# An antibody at the arginine-bearing face of a UPF0235 protein

An arginine projects from a short helix on the UPF0235 protein DCQ77_11960 of Betaproteobacteria, and both chains of an antibody Fv close around it. All structures and outcomes here are computed, so every verdict on binding is a prediction, not a measurement.

Target sequence: MQFEPEQARILLYVQPGASSSEIVGLHDGALKLRVAAAAVDGKANTMVCHLIADAFALPRRCVKITVGAKSRRKTIIITPLDGEAAQKLEEMGKRYDKSS

Starting Fv: VH: QVQLLQGGAGLLKPSETLSLTCAVYGGSFDDYNWSWIRQPPGKGLEWIGEIRSGGATDYNPSLESRISISVDTSKNQVFLRVRFVTAADTAVYFCSGHLYDAATQELIDIWGQGTMVTVSS VL: DIVMTQSPLSLPVTPGEPASISCRSSQSLQRKKGHTFLVWYLQKPGQAPHLLIYLATRRASGVPGRFSGSGSGTDFTLKISRVEVEDVGVYYCMQNLQYPDTFGQGTKLEIK

Predicted complex (target, then binder):
């Protein structure tokens, strides 16, 4: 995860077609998500943005997919970033940083 | 600068489908969130929905069963469809774009000039 | 839905005098230790709305310094320190914290 003033960038690995939507851990250095949506017509991407926004208690418009819209490996940005979201990102990084 | 040009139907009969187009000029199409807003004659503004980078959508729950918002990124176009229109859908329809530039901490907020849509009673 | 309530709905002013428009939300627009998701628009006669203030207090690029936004939680104010003739139109507050985005009823500012 990378931070800039008022922005965070997160690498994702997204598994569509699951029974429920959840953040599940790390996969090859990216944050792994399962989403309960088919990988067609952008429905999975809508659920990805909703899942991330809900996890950080952010308005959904603050979460954008900038790279990999048609790929399981996606890059998102969170903008504008605030102290609450930054704190939750730091906590998430500590939770999943078992390889350091 | 980014500019928005609106097109589409102006007069409809009840039960028809409203189809509106917003063509985007001046670059950066993929960076913006695109929204549709409407304004009945002499009344206030109502948010219809938006589509964000990557294709994520959110709609006003009051309209969700009848609307869809989509894009054609190869043509830099944003679309609104509203099915089963009634006289209550008579309004000026605006497209708008929003881009928050985190480096400069500025919000870019651009609007089309609006398309008047009339649904006969 | 978050209900946005503006007052006054009609605001006649004399050029050179200050003006103040109130907006209240049915629930807080401020994230805990975060931004306040309140926006002000001006719709001049015959035009689309254009942005004045976002995140409650930030002036958009090109907006004159006589416009300022303030408030937090559920109570917000747009102030014009010295009204000019080109300021006529309808002012809307809007929240964009929670979908659907919702607008106030509008405040029509007129020269008197």
């Amino acid at each position: 995860m990378q931070f800039e003033p008022e922005q965070a960038r997160i690498l994702l690995y997204v598994q569509p077609g699951a029974s429920s939507s959840e953040i599940v851990g790390l996969h090859d250095g990216a944050l792994k998500l399962r989403v309960a949506a088919a990988a067609v017509d952008g429905k999975a991407n809508t659920m990805v943005c909703h899942l991330i926004a809900d996890a950080f208690a952010l308005p959904r418009r603050c979460v954008k997919i900038t790279v990999g819209a048609k790929s399981r490996r996606k890059t998102i940005i969170i903008t504008p970033l605030d102290g609450e979201a930054a704190q939750k990102l730091e906590e998430m990084g500590k939770r999943y940083d078992k390889s350091s | 600068q980014v500019q928005l040009l609106q097109g589409g139907a102006g007069l409809l009969k009840p039960s028809e489908t409203l189809s509106l187009t917003c063509a985007v000029y001046g670059g950066s199409f993929d960076d913006y969130n695109w929204s549709w807003i409407r304004q009945p004659p002499g009344k206030g503004l109502e948010w219809i929905g938006e589509i964000r980078s990557g294709g994520a959508t959110d709609y006003n729950p009051s309209l969700e069963s009848r609307i869809s918002i989509s894009v054609d990124t190869s043509k830099n176009q944003v679309f609104l469809r509203v099915r089963f229109v009634t006289a209550a859908d008579t309004a000026v329809y605006f497209c708008s774009g929003h881009l928050y530039d985190a480096a400069t901490q500025e919000l870019i907020d651009i609007w089309g000039q609006g398309t008047m849509v009339t649904v006969s009673s | 839905d978050i209900v946005m309530t503006q007052s006054p709905l009609s605001l006649p002013v004399t050029p050179g005098e200050p003006a103040s428009i109130s907006c209240r939300s049915s629930q807080s627009l401020q994230r805990k230790k975060g931004h306040t998701f309140l926006v002000w628009y001006l719709q001049k006669p015959g035009q689309a709305p254009h942005l004045l203030i976002y995140l409650a207090t930030r002036r958009a690029s090109g907006v004159p310094g006589r416009f300022s936004g303030s408030g937090s939680g559920t109570d917000f104010t747009l102030k014009i320190s010295r009204v000019e003739v080109e300021d006529v139109g309808v002012y809307y507050c809007m929240q964009n914290l929670q979908y659907p985005d919702t607008f106030g009823q509008g405040t029509k500012l007129e020269i008197k």

H: and L: mark heavy- and light-chain residues, and unprefixed residues belong to the target. Numbering runs sequentially along each chain, not by an antibody convention. The arginine is Arg61, initially held in salt bridges with H:Glu50 and L:Asp101. Each round edits the working design, the best so far, and is judged against it.

## The helices around Thr46 and Arg61

Round 1 pairs H:Ala56Asn with L:Phe37Leu. The alanine rests against Thr46 and Cys49, the phenylalanine against Pro59 and Cys62. If both edits are engineered into the binder, the target is predicted to find it a far looser partner. No reliable pose emerges. Asparagine may crowd the helix, or leucine may cover less surface than the ring, but the effects cannot be separated.

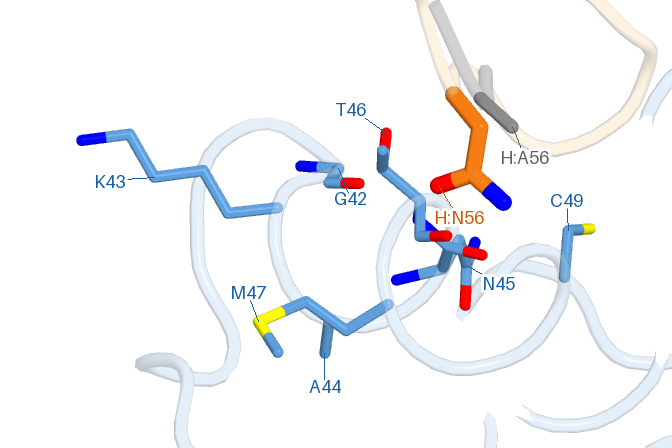
H:Ala56Asn overlaid on the earlier pose near Asn45, Thr46 and Cys49, with the old side chain gray, the new one orange and target residues blue. Dashes in these pictures mark polar contacts in a single prediction; the discussion ignores those that don't recur across predictions.

Round 2 combines H:Arg52Asn, H:Leu99Ile and L:Asp101Trp. H:Arg52 lies against Arg60 and Arg61 and hydrogen-bonds to the Arg60 backbone, H:Leu99 grazes Lys64, and L:Asp101 pairs with Arg61. Following these edits, predicted binding is greatly reduced, and the complex cannot be modelled with confidence. Trading a counter-charge for a bulky indole is a plausible cause, as is shortening H:Arg52.

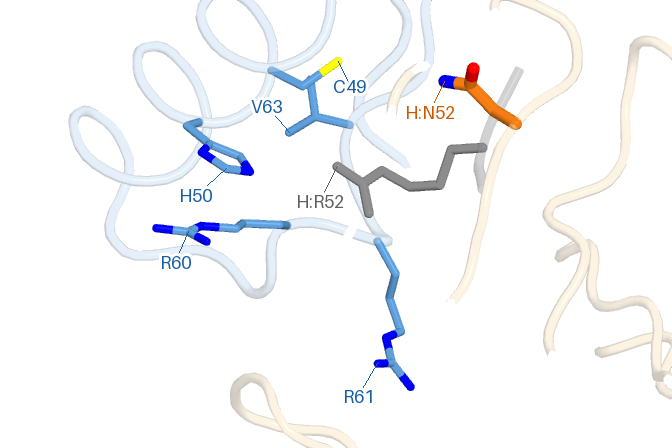
H:Arg52Asn overlaid on the earlier pose near Arg60, Arg61 and Val63.

Round 3 makes H:Thr57Asn, where the backbone hydrogen-bonds to Thr46. Placed in the working design, the edit leaves predicted binding about where it was. The bond persists, as suits a contact that needs no particular side chain. Threonine stays.

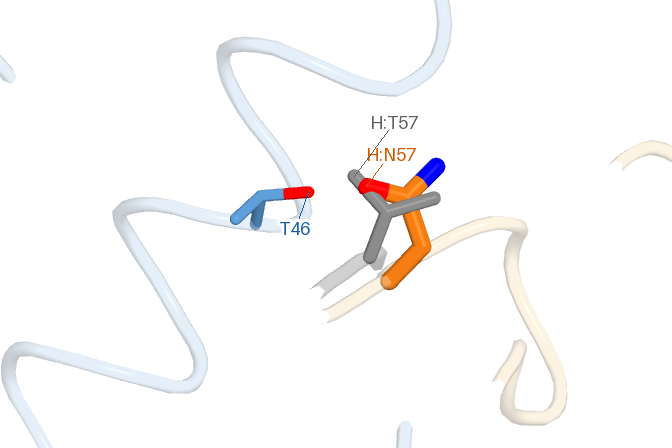
H:Thr57Asn beside Thr46.

## The first CDRs and the margins of the site

Round 4 makes L:His35Phe. The histidine lies against Pro80 and Asp82 and hydrogen-bonds to the Leu81 backbone, while its own backbone bonds to Asp82. The variant's computed affinity rises above that of the working design, and the edit is carried forward. Phenylalanine gives up the Leu81 bond but keeps the other contacts and adds packing against Glu6 and Leu81. Elsewhere, H:Gly54 gains a backbone bond to Ile65, while some heavy-chain contacts with Arg60 and Arg61 lapse. The larger nonpolar ring probably fills this patch better.

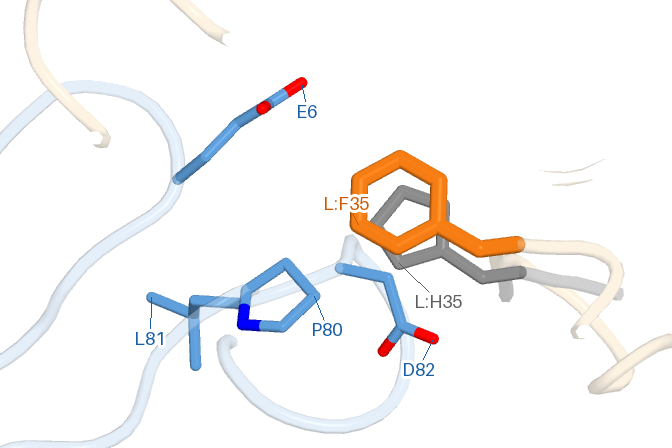
L:His35Phe among Glu6, Pro80, Leu81 and Asp82.

Round 5 revisits the backbone bond to Thr46 with H:Thr57Ile. With this edit built in, the target is expected to find the binder an essentially unchanged partner. The bond survives again, although H:Ser53 loses one to Ile65 and L:Leu97 gains contact with Pro59. Polar and nonpolar replacements fare alike, suggesting that the side chain matters little. Threonine is retained.

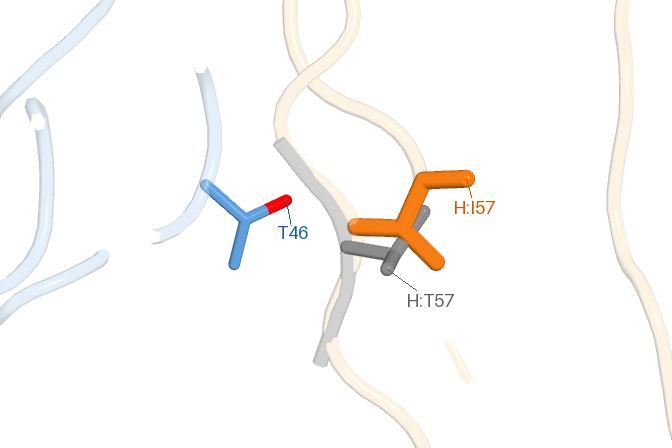
H:Thr57Ile beside Thr46.

Round 6 joins H:Asp30Asn to L:Arg31His. The aspartate has no lasting target contact. The arginine bonds to the Ala57 backbone, lies against Pro59 and Asp82, and forms salt bridges with Asp82 and Glu84. Following the edits, predicted binding is enhanced, and both are kept. H:Asn30 remains out of contact, while L:His31 preserves the Ala57 bond and settles against Leu58 and Pro59. The salt bridges disappear, as do backbone bonds from L:Lys32 and L:Lys33 to Glu84. A compact ring may be worth more here than exposed ion pairs, though neither edit is tested alone.

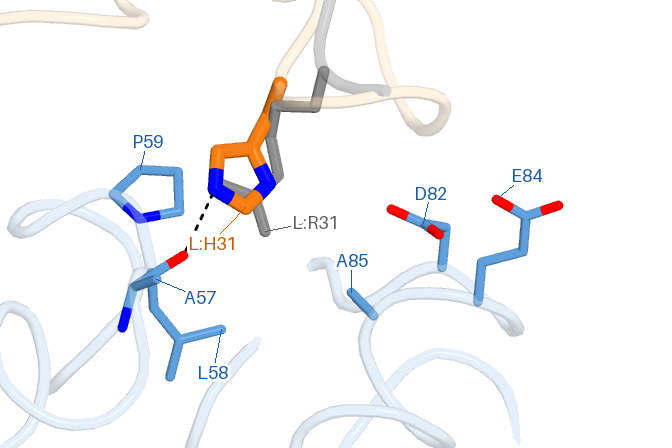
L:Arg31His near Ala57, Leu58, Pro59, Asp82 and Glu84.

Round 7 makes L:Lys33Arg, replacing a lysine that rests on Glu84. In the working design, this edit leaves modelled binding much the same and is not adopted. Arginine keeps the packing and adds a salt bridge to Glu84, whose benefit may be offset by the cost of shedding water.

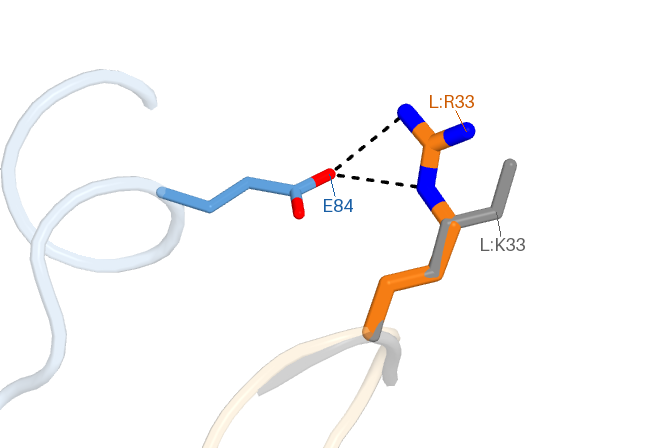
L:Lys33Arg beside Glu84.

Round 8 makes H:Phe29Ile at a position with no persistent target contact. The variant's predicted affinity stays roughly level, so phenylalanine remains. Isoleucine is also out of contact, and nearby H:Asp31 loses its backbone bond to Lys64, apparently at little cost.

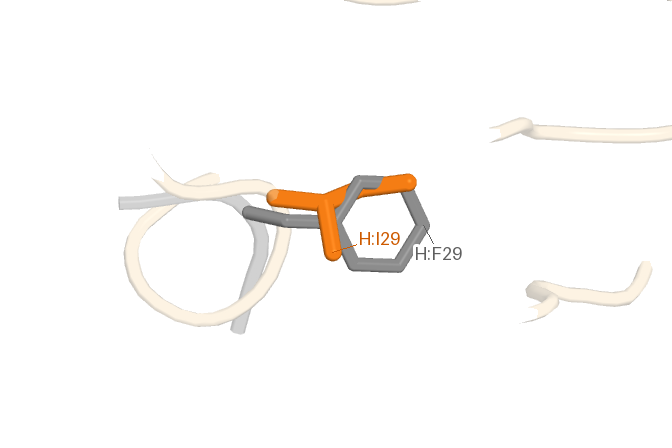
H:Phe29Ile, with no target residue close enough to be drawn.

## His50 and the stretch from Pro80 to Glu84

Round 9 makes H:Asp58Arg. The aspartate hydrogen-bonds to His50, and in the starting design it also pairs with Arg60. If the edit is introduced, the target is predicted to find the binder a much looser partner. No dependable pose is found. The likely explanation is that a long positive side chain replaces a hydrogen-bond acceptor close to the like charge of Arg60.

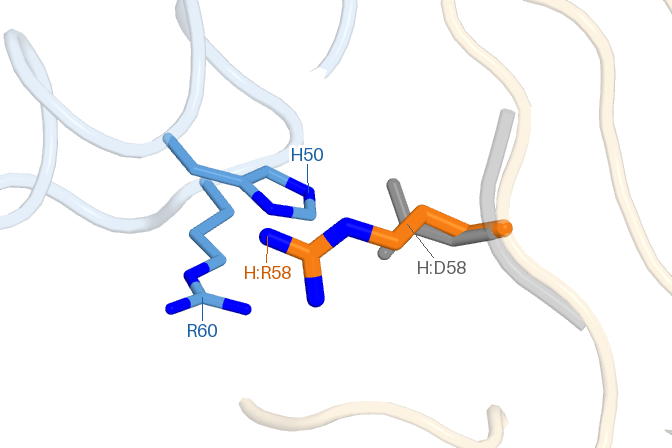
H:Asp58Arg overlaid on the earlier pose near His50 and Arg60.

Round 10 makes L:Lys33Thr, again changing the residue that lies on Glu84. Following this edit, computed binding is reduced. Threonine instead touches Leu81 and forms a backbone bond with Asp82, while L:Phe35 loses its own bond to Asp82 and L:Leu55 meets Pro80. Since arginine serves as well as lysine, length or positive charge probably helps hold this loop in place.

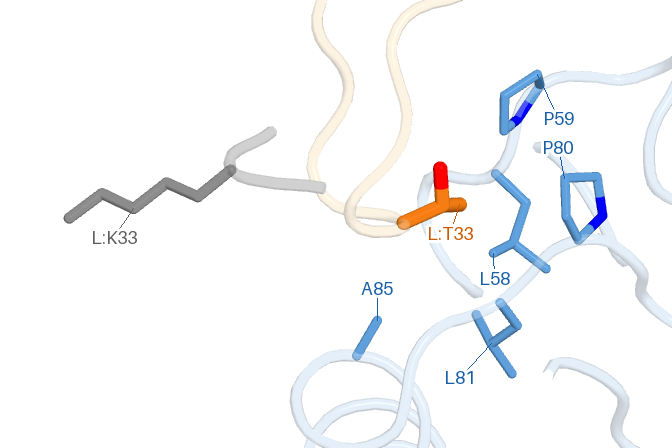
L:Lys33Thr near Pro80, Leu81 and Ala85, with the old binder overlaid on the new pose.

Round 11 couples H:Ala56Lys with L:Lys33Asn. The alanine contacts Thr46 and Cys49, and the lysine contacts Glu84. Placed together in the working design, the edits shift predicted binding very unfavorably, leaving no trustworthy pose. As in round 1, H:Ala56 is enlarged, and as in round 10, L:Lys33 is shortened and neutralized. Either could be responsible.

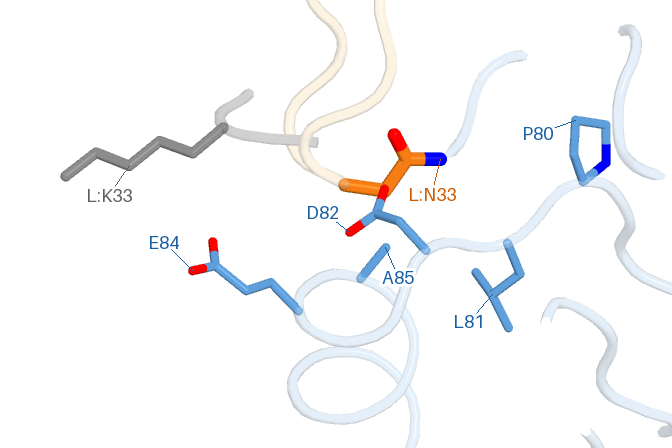
L:Lys33Asn overlaid on the earlier pose near Leu81, Asp82 and Glu84.

Round 12 makes L:Phe35His, restoring the original residue where phenylalanine covers Glu6, Pro80, Leu81 and Asp82. The variant's predicted affinity sinks far below that of the working design. Histidine keeps the Pro80 and Asp82 contacts but no longer packs against Glu6 or Leu81. The exchange has now been made alone in both directions, and both results point to the broader nonpolar ring as the better fit.

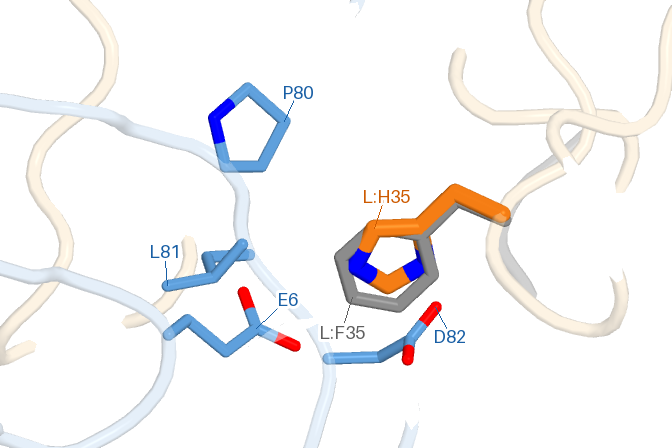
L:Phe35His among Glu6, Pro80, Leu81 and Asp82.

Round 13 combines H:Asn33Gln and H:Asp58His. The asparagine only brushes Arg61 and Lys64, while the aspartate bonds to His50. With both edits in place, the target is expected to find the binder a far looser partner, and the pose becomes uncertain. Losing the H:Asp58 carboxylate would fit round 9, although the longer glutamine may also intrude.

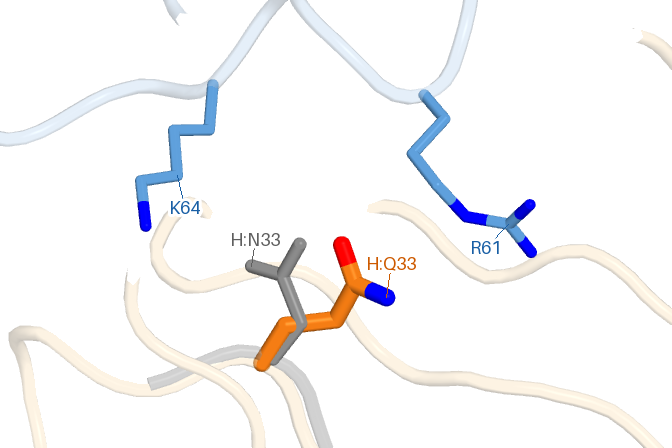
H:Asn33Gln overlaid on the earlier pose near Arg61 and Lys64.

## The loops surrounding Arg61

Round 14 brings together H:Trp34Ile, H:Leu107Gln and L:Asn96Asp. Neither heavy-chain residue keeps contact with the target, whereas L:Asn96 lies against Arg61 and bonds to it through its backbone. Following these edits, predicted binding is enhanced, and all three enter the working design. Contacts at the edited positions are unchanged, and H:Asp31 loses its bond to Lys64, so the contacts do not explain the gain. Negative charge near Arg61 may help, though no new salt bridge appears, or the heavy-chain edits may adjust loop shape.

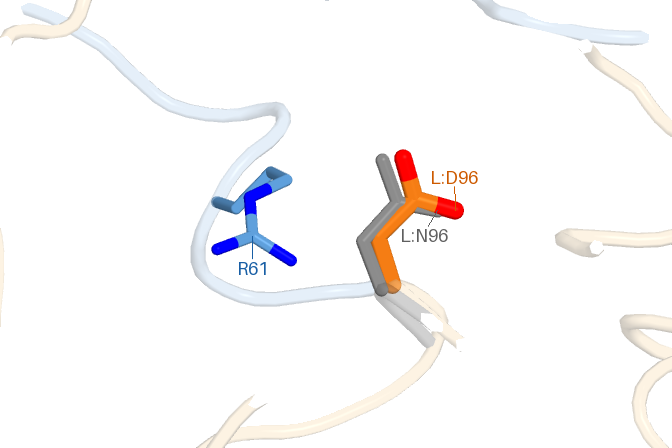
L:Asn96Asp beside Arg61.

Round 15 makes L:Tyr99Lys, replacing a ring that lies against Arg60 and Arg61. Placed in the working design, the edit shifts modelled binding strongly for the worse. Lysine scarcely reaches Arg61, L:Asp96 loses its bond to that residue, and L:His31 leaves Pro59. New polar contacts, including a salt bridge from H:Asp58 to Arg60, do not compensate. An aromatic face probably suits these arginines, whereas another positive charge would repel them.

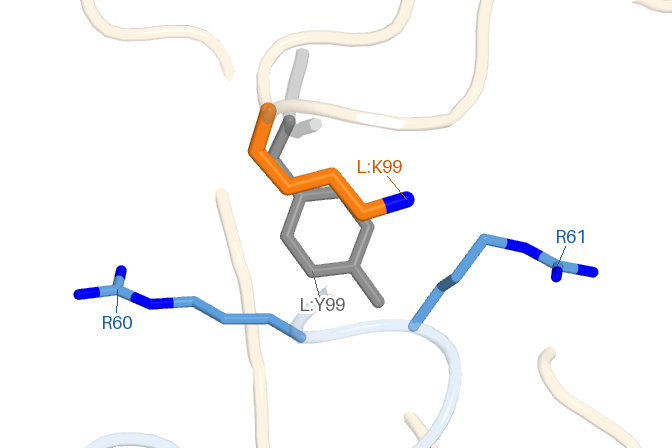
L:Tyr99Lys beside Arg60 and Arg61.

Round 16 pairs L:His31Tyr with L:Lys32Val. The histidine bonds to the Ala57 backbone and rests on Leu58 and Pro59, while the lysine skims Ala57, Glu84 and Lys88. The variant's computed affinity falls below that of the working design. Tyrosine keeps the packing but lacks the Ala57 bond, and valine meets Ala85. Packing also lapses between L:Lys33 and Glu84, H:Tyr100 and Glu6, and H:Arg52 and Arg61. The missing bond may matter, since arginine and histidine both supply it, but valine could share the blame.

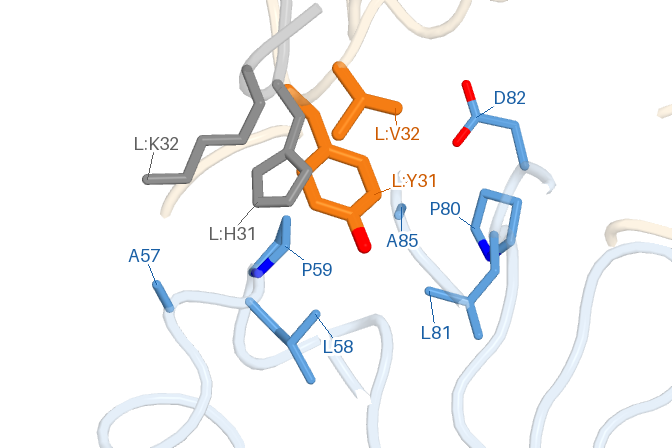
L:His31Tyr and L:Lys32Val near Ala57, Leu58, Pro59 and Ala85.

Round 17 makes H:Tyr100Leu. The tyrosine hydrogen-bonds to Glu6 and lies against both Glu6 and Pro80. If leucine is engineered in, the target is predicted to find the binder a much looser partner. Only the Pro80 contact remains. The position seems to need tyrosine's reach, its hydroxyl, or both.

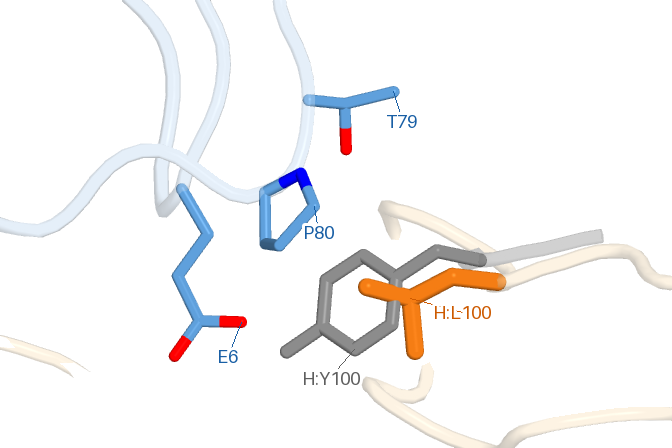
H:Tyr100Leu near Glu6, Thr79 and Pro80.

Round 18 combines H:Gly54Ile and L:Asp96Leu. The glycine's backbone bonds to Asn45 and Ile65, and the aspartate lies against Arg61 with a backbone bond to it. Following the edits, predicted binding is sharply reduced. Isoleucine keeps the Asn45 bond and touches Ala69 but loses the Ile65 bond. H:Ala56 leaves Cys49, while heavy-chain CDR1 gains bonds to Lys64 and Arg61. Leucine preserves the aspartate's contacts without its charge. A branched side chain may distort the glycine turn, though the lost charge could also count.

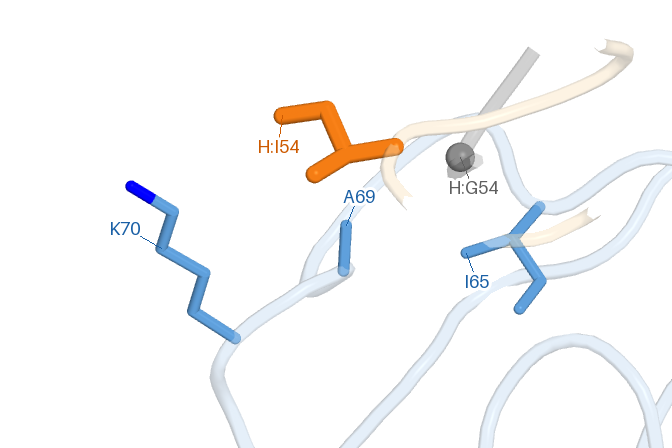
H:Gly54Ile near Ile65, Ala69 and Lys70.

## The assembled interface

The best design overall comes from round 14 and carries H:Asp30Asn, H:Trp34Ile, H:Leu107Gln, L:Arg31His, L:His35Phe and L:Asn96Asp. Its modelled interface is confident, and it is predicted to bind far better than the starting Fv.

Final Fv: VH: QVQLLQGGAGLLKPSETLSLTCAVYGGSFNDYNISWIRQPPGKGLEWIGEIRSGGATDYNPSLESRISISVDTSKNQVFLRVRFVTAADTAVYFCSGHLYDAATQEQIDIWGQGTMVTVSS VL: DIVMTQSPLSLPVTPGEPASISCRSSQSLQHKKGFTFLVWYLQKPGQAPHLLIYLATRRASGVPGRFSGSGSGTDFTLKISRVEVEDVGVYYCMQDLQYPDTFGQGTKLEIK

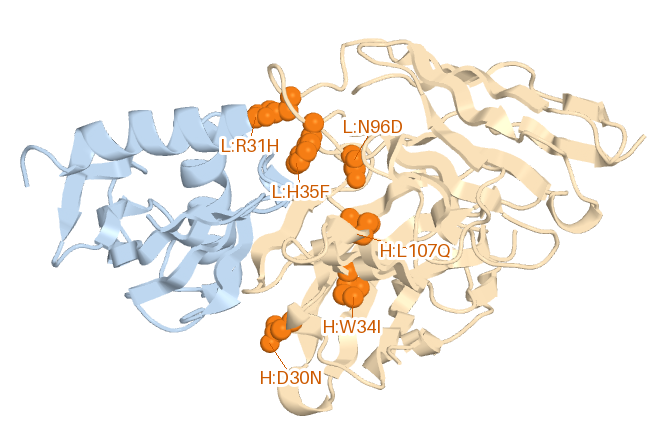
The whole final complex, with the target pale blue, the binder pale orange and side chains that differ from the start as orange spheres.

## What the target wants

The clearest preferences in the predictions come from single edits. They favor a nonpolar aromatic ring at L:Phe35 over Pro80 and Leu81, a hydroxyl-bearing ring at H:Tyr100 reaching Glu6, an aromatic face at L:Tyr99 against Arg60 and Arg61, and a carboxylate at H:Asp58 facing His50. Toward Glu84 they favor a long basic side chain at L:Lys33, while H:Thr57, which bonds through its backbone, tolerates change.

More tentatively, combined edits and the modelled contacts favor acids around Arg61 at H:Glu50, L:Asp96 and L:Asp101, small residues at H:Gly54 and H:Ala56, and a ring that can bond to Ala57 at L:His31. They also support leaving H:Arg52 and L:Phe37 in place.

The predictions disfavor new positive charge facing Arg60 and Arg61, loss of the tyrosine rings, and probably added bulk at the tip of heavy-chain CDR2. Extra salt bridges to the acidic margin bring no evident gain, and close aromatic packing appears to serve this target better.